# Changing a nanobody against Damage-inducible protein

The target was Damage-inducible protein: MYTLFVTNKGKRDLKKCQRQQKDMAKLKAILELLLAGEALPNKNKDHPLIGNYVGHRECHIEPDWLLIYRINEDEKLIELVRTGSHSELFS

The starting nanobody, numbered sequentially rather than by an antibody scheme, was: EVQLVESGGGLVQPGRSLTLSCAASGFTFSNLDMGWYRQAPGKQRELVAAIIGGLTFYADSVKGRFTISRDNAKNSIYLQMNSLRPEDTALYYCAARRLGSAELYWGQGTQVTVSS

Backbone model:
């Protein structure tokens, strides 16, 4: 059983997504799967990241709406690190 | 330190409702991510509902029956539990996490018993 941890940047990103009127139910559905320890569907293109995000994972909530997260097995946390478009997260 | 005090538990008949409350002190309340967990005898503690980053989360077993809410003016969160079932019987814990911390703070728990 995992618990959800949201970083400070993650919280700011969530507020931005809400202001942009994104479909937050899609994000909730992905987080619920992660909290249950279940694999994400293939459509979400879940994969590990490298470089500055080594140890993190990325998945697609929508084609240009990403979730960067980390699984902390020692503390049983799903860490929501960032969420937003490719340009918002990687430019 | 964060201090969390739960209330509202009790013995109720199946199909009835209860409202749990959790009052928080010791920190700026708006900086807390908070939720409800429960532990039934012989089972591990599980998430029931949480408010994290402005989003609400529910365990599948309680969706459509339970509602979490937050009142910043009263430094409190609530769990409205409708259509209670015997399998909802558990010790219900309030939990909080500070902004920027992975540490989870727990209340002492309030017992909910659903029985004929």
């Amino acid at each position: 059983m995992y618990t959800l941890f949201v970083t400070n940047k993650g919280k700011r990103d969530l507020k931005k997504c809400q202001r942009q009127q994104k479909d937050m139910a899609k994000l909730k559905a992905i987080l619920e799967l992660l909290l249950a320890g279940e694999a994400l569907p293939n459509k979400n293109k879940d994969h590990p990241l490298i470089g500055n995000y080594v140890g993190h994972r990325e998945c697609h909530i929508e084609p240009d709406w990403l979730l960067i997260y980390r699984i902390n097995e020692d503390e049983k946390l799903i860490e929501l690190v960032r969420t937003g478009s490719h340009s918002e997260l990687f430019s | 330190e964060v201090q969390l005090v739960e209330s509202g538990g009790g013995l109720v008949q199946p199909g009835r409702s209860l409202t749990l409350s959790c009052a928080a002190s010791g920190f700026t309340f708006s900086n807390l991510d908070m939720g409800w967990y429960r532990q039934a005898p012989g089972k591990q503690r599980e998430l029931v509902a949480a408010i994290i980053g402005g989003l609400t989360f529910y365990a599948d077993s309680v969706k459509g029956r339970f509602t979490i809410s937050r009142d910043n003016a009263k430094n409190s969160i609530y769990l409205q539990m409708n259509s209670l079932r015997p399998e909802d019987t558990a010790l219900y814990y309030c939990a909080a996490r500070r902004l920027g911390s992975a540490e989870l703070y727990w209340g002492q728990g309030t017992q909910v018993t659903v029985s004929s």

All structures and effects described here are computed predictions, plausible but never checked by measurement.

## 1. Ser101 to Tyr

Changing Ser101 to Tyr in the binder's CDR3 loop was predicted to be neutral, so the starting design remained the parent sequence, the best so far and the base for the next variant. Both side chains only grazed target Phe5, and the added ring found no real packing.

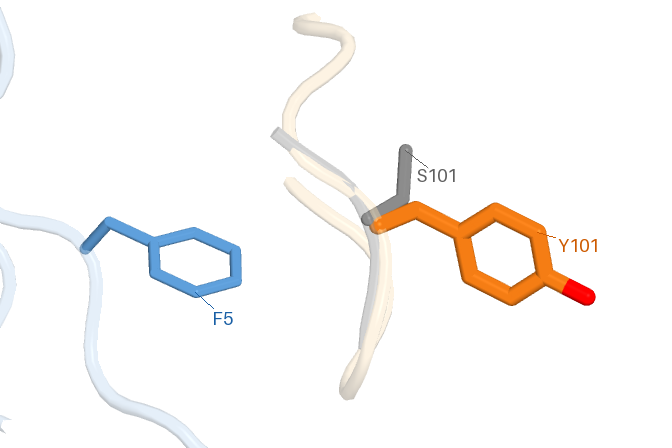
Ser101 to Tyr beside target Phe5, with the old side chain in gray, the new one in orange and target residues in blue. In every panel, a dashed line is a polar contact in that particular model; only those that persist from model to model count as bonds in the text.

## 2. Asn31 to Thr

Changing Asn31 to Thr in CDR1 left the ranking about the same, and the change was not kept. Either small polar side chain lay at the fringe of the interface, scarcely reaching target Lys11.

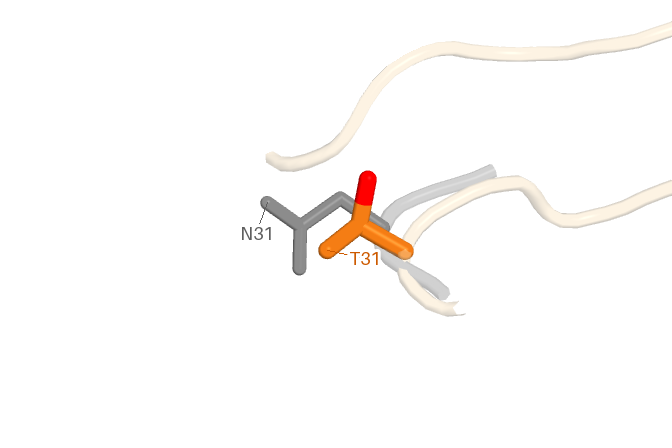
Asn31 to Thr, with no target residue near enough to be drawn.

## 3. Thr56 to Ile

With Thr56 changed to Ile in CDR2, the variant ranked higher and became the parent sequence. Thr56 had formed a hydrogen bond to target Lys28, and Ile56 bonded to the same residue through the backbone. The hydroxyl thus seemed dispensable, although the contacts did not explain the gain.

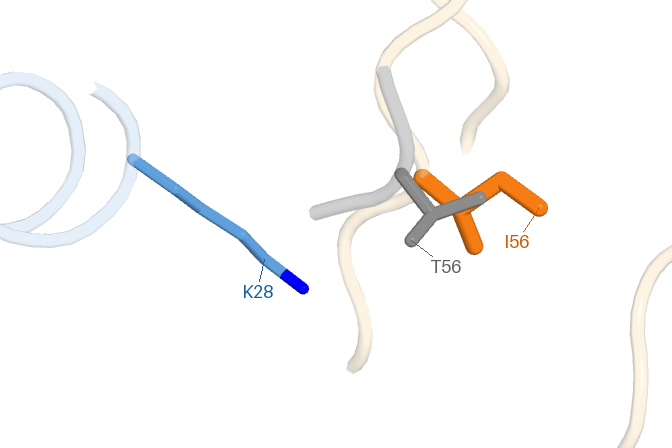
Thr56 to Ile beside target Lys28.

## 4. Arg97 to Gln

Changing Arg97 to Gln in CDR3 was predicted to impair binding, and Arg was retained. It had hydrogen-bonded to target Thr3 and the backbone of target Leu4 while resting against target Phe5. The variant could not be placed reliably on the target, perhaps because the shorter, uncharged Gln could not reproduce these contacts along the strand.

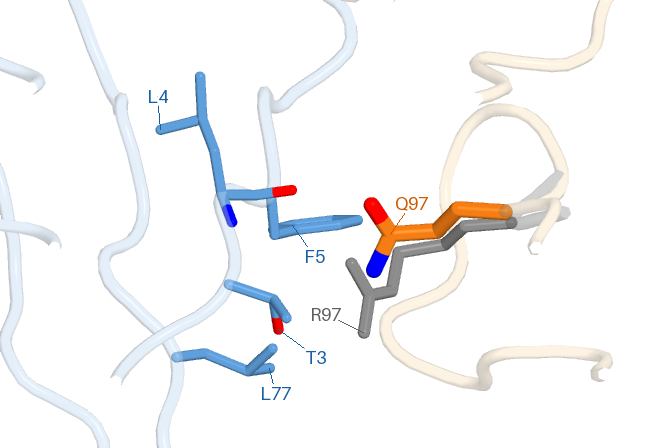
Arg97 to Gln with target Thr3, Leu4, Phe5 and Leu77.

## 5. Leu104 to Phe

When Leu104 was changed to Phe in CDR3, the variant ranked far lower and was dropped. Leu104 had only brushed target Thr3, yet Phe gave no dependable model of the complex. The rigid ring may have lacked room, but so light a contact did not account for the loss.

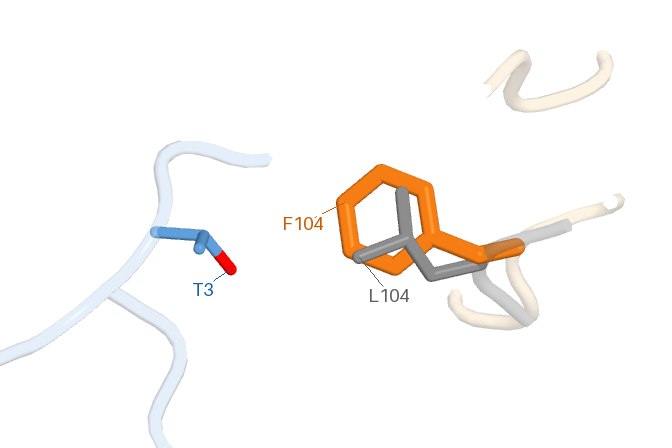
Leu104 to Phe near target Thr3.

## 6. Gly100 to Met

Changing Gly100 to Met in CDR3 made the modelled interaction weaker, so Gly stayed. Met, like Gly, made only marginal contact with target Phe5 and Asn8, while binder Tyr37 lost its packing against target Met1. The side chain may have restricted the loop without adding anything useful.

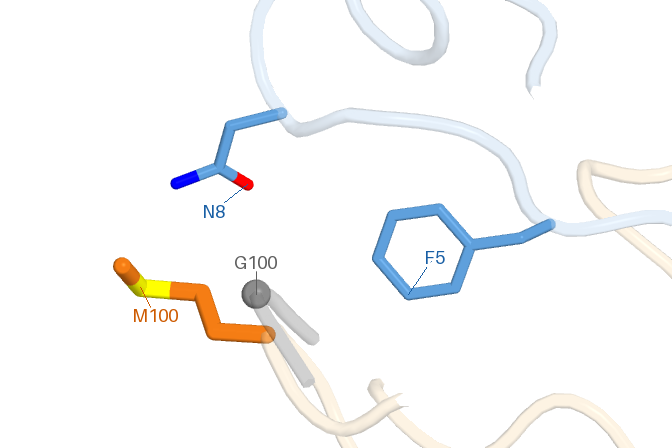
Gly100 to Met near target Phe5 and Asn8.

## 7. Ile52 to Val and Ser101 to Tyr

Together, Ile52 to Val in CDR2 and Ser101 to Tyr in CDR3 were predicted to be strongly beneficial, and both entered the parent sequence. Val52, one carbon smaller, packed against target Leu4 as Ile had, and Tyr101 merely skimmed target Phe5 as Ser had. These contacts left the gain unexplained. Tyr101 alone had been neutral in the starting design, but Val52 was never tried alone, so the benefit could have required both.

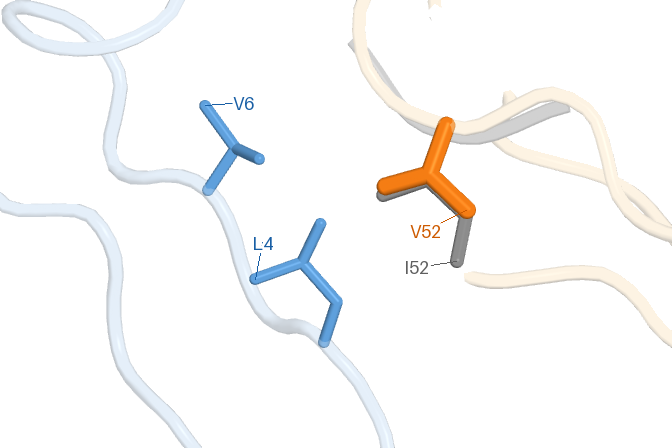
Ile52 to Val with target Leu4 and Val6.

## 8. Gly100 to Phe

Changing Gly100 to Phe in CDR3 was predicted to be strongly deleterious and was not carried forward. Gly had lightly touched target Phe5, Val6 and Asn8, whereas the new ring pressed against Asn8, a polar partner poorly matched to it. Since Met had also ranked lower, this position probably needed the smallness or backbone freedom of glycine.

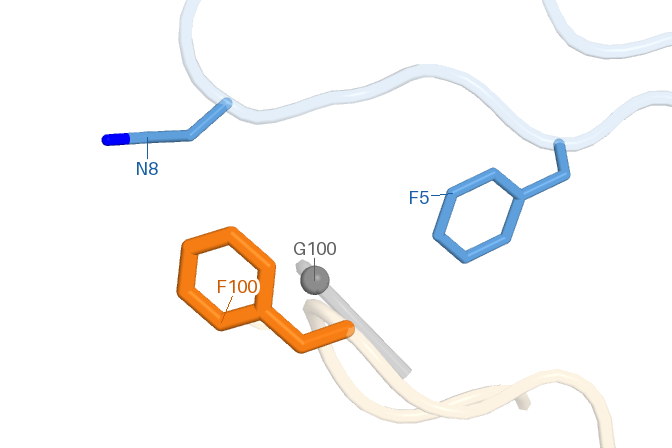
Gly100 to Phe near target Phe5 and Asn8.

## 9. Leu99 to Tyr and Tyr101 to Leu

A variant combining Leu99 to Tyr with Tyr101 to Leu in CDR3 ranked lower, and neither change was kept. Leu99 had lain against target Asn8 and Lys11, but Tyr99 kept only a faint contact with Asn8. Binder position 101 remained at the edge of target Phe5. Lost packing at position 99 was a plausible cause, though the changes were not separated.

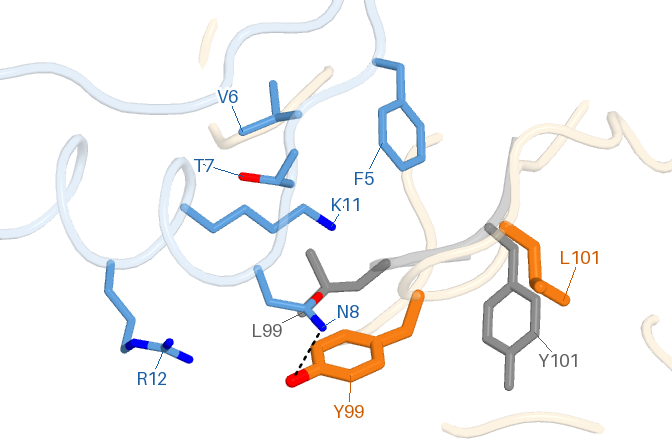
Leu99 to Tyr and Tyr101 to Leu, with target residues including Phe5, Asn8 and Lys11.

## 10. Phe57 to Trp and Arg97 to Gln

With Phe57 to Trp in CDR2 and Arg97 to Gln in CDR3, the modelled interaction became much weaker, and the parent sequence stood. Phe57 had covered target Leu4, Lys28, Leu31, Glu32 and Leu35, while Arg97 had held the target strand. The variant had no reliable placement. Trp may have been too bulky, but Gln97 was already deleterious alone, leaving the share of Trp uncertain.

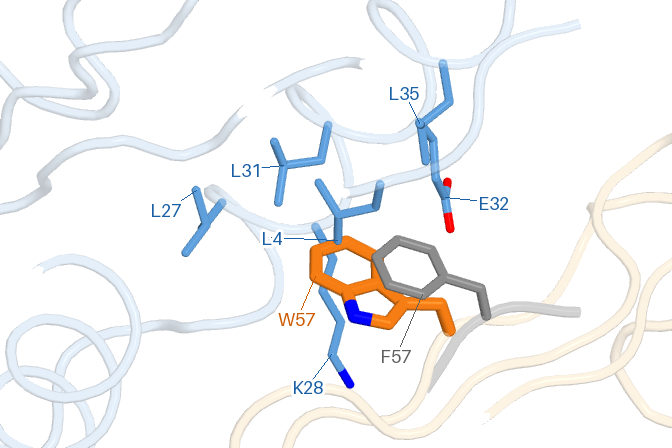
Phe57 to Trp with target Leu4, Leu27, Lys28, Leu31, Glu32 and Leu35.

## 11. Asp33 to Gln and Leu55 to Ser

Pairing Asp33 to Gln in CDR1 with Leu55 to Ser in CDR2 was predicted to impair binding greatly, and both were discarded. Asp33 had hardly reached target Val6, whereas Leu55 had nestled against target Met24 and Leu27. No trustworthy complex emerged. A small polar Ser would suit that hydrophobic patch poorly, although removing the charge of Asp33 could also have mattered.

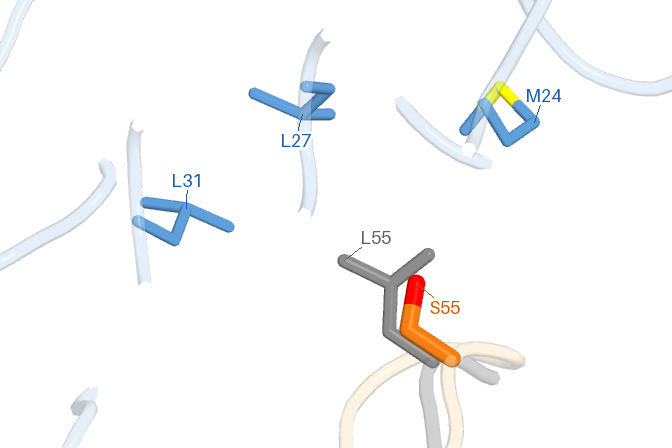
Leu55 to Ser laid onto the parent sequence's pose, with target Met24, Leu27 and Leu31.

## 12. Gly53 to Arg

The variant changing Gly53 to Arg in CDR2 ranked far lower and was set aside. Gly53 had just touched target Leu14, and with Arg the binder's position became uncertain. A long, positive side chain probably lacked room and may have been repelled by nearby target Lys11, Arg12 and Lys15.

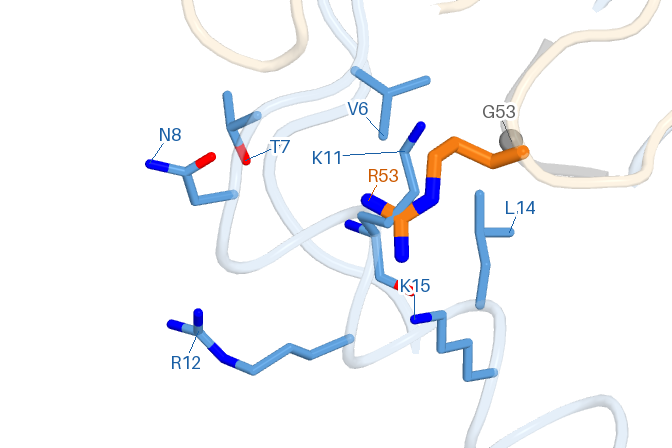
Gly53 to Arg laid onto the parent sequence's pose, with target residues including Lys11, Arg12, Leu14 and Lys15.

## 13. Arg97 to Trp

Changing Arg97 to Trp in CDR3 was predicted to be highly deleterious, so Arg stayed. In place of its contacts with target Thr3, Leu4 and Phe5, there was no credible arrangement to inspect. As neither polar Gln nor aromatic Trp could substitute, the site seemed to favor the flexible reach and hydrogen-bond donors of Arg.

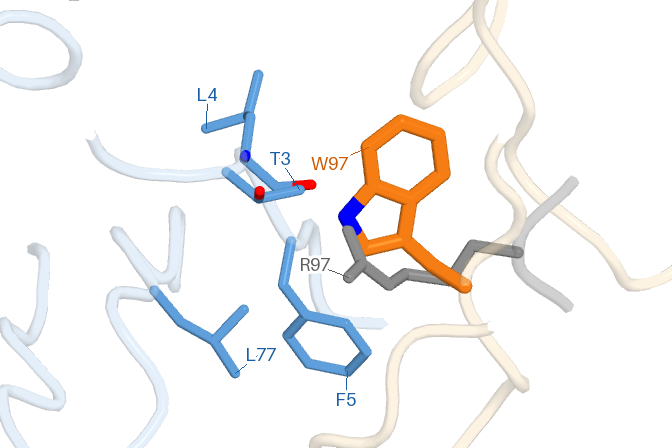
Arg97 to Trp with target Thr3, Leu4, Phe5 and Leu77.

## 14. Leu55 to Phe

Changing Leu55 to Phe in CDR2 was predicted to improve binding, giving a new parent sequence. Leu had contacted target Met24 and Leu27, and Phe extended this to target Leu14, Lys28 and Leu31. Fuller coverage of this largely hydrophobic helical surface apparently outweighed losses elsewhere, including the hydrogen bond from binder Arg97 to target Thr3.

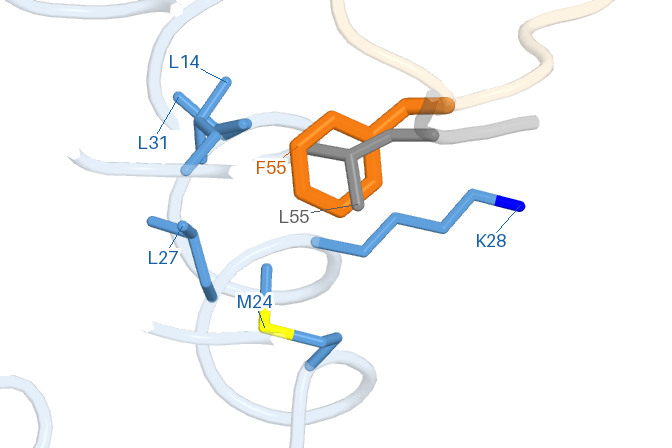
Leu55 to Phe with target Leu14, Met24, Leu27, Lys28 and Leu31.

## 15. Phe55 to Asp

After Phe55 was changed to Asp in CDR2, the modelled interaction became far weaker, and Phe was retained. The ring had spanned target Leu14, Met24, Leu27, Lys28 and Leu31, whereas the Asp variant could not be positioned with confidence. Burying a carboxylate among mostly nonpolar residues was probably too costly, even near a lysine.

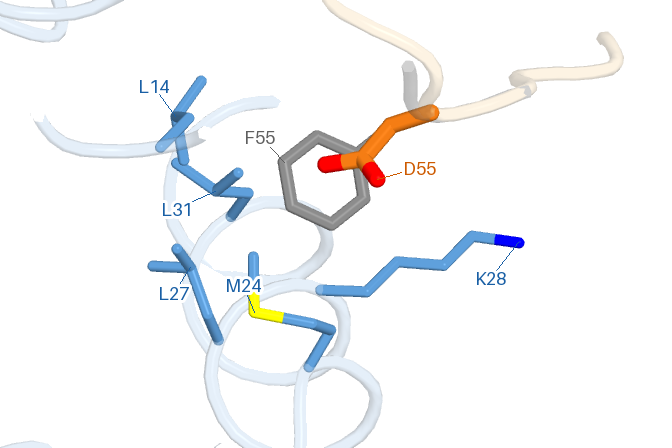
Phe55 to Asp laid onto the parent sequence's pose, with target Leu14, Met24, Leu27, Lys28 and Leu31.

## 16. Ala102 to Tyr

Changing Ala102 to Tyr in CDR3 was predicted to be beneficial and was kept. Ala had packed only against target Phe5. Tyr preserved that contact, reached target Leu77 and Glu79, and formed a hydrogen bond to Glu79. A ring tipped with a hydroxyl seemed well suited to this mixed nonpolar and acidic surface.

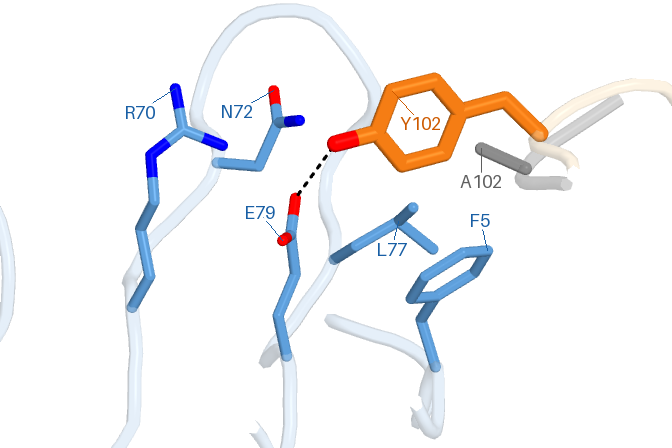
Ala102 to Tyr with target Phe5, Arg70, Asn72, Leu77 and Glu79.

## What the predictions favored

The best design was variant 16, which ranked far higher than the start and had a confidently modelled interface. It carried Ile52 to Val, Leu55 to Phe, Thr56 to Ile, Ser101 to Tyr and Ala102 to Tyr.

Its sequence was: EVQLVESGGGLVQPGRSLTLSCAASGFTFSNLDMGWYRQAPGKQRELVAAIVGGFIFYADSVKGRFTISRDNAKNSIYLQMNSLRPEDTALYYCAARRLGYYELYWGQGTQVTVSS

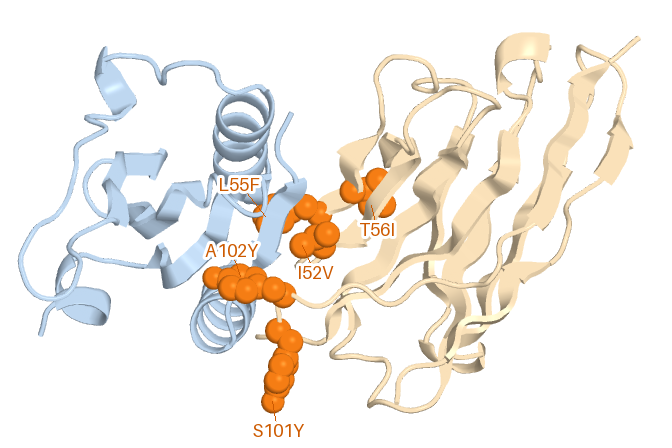
The final complex, with the target in pale blue, the binder in pale orange and the side chains that differ from the start as orange spheres.

In CDR2, the predictions favored hydrophobic side chains. Phe55 and Phe57 covered the target's helical surface around Lys28 and Leu31, Val52 sat against target Leu4, and Ile56 made a backbone hydrogen bond to target Lys28.

In CDR3, they favored a long, flexible Arg97 against target Phe5, an aliphatic Leu99 against target Asn8 and Lys11, and an aromatic hydrogen-bond donor, Tyr102, reaching target Glu79. The earlier hydrogen bonds of Arg97 were absent from the final model, so they may not have been essential. In CDR1, Ser30 contributed a backbone hydrogen bond to target Lys11.

The predictions argued against replacing binder Arg97, putting large side chains at Gly53 or Gly100, enlarging Leu104 to Phe, or making position 55 acidic and perhaps polar at all. Added bulk was favored where it extended existing packing onto a chemically matching surface, as at binder positions 55 and 102.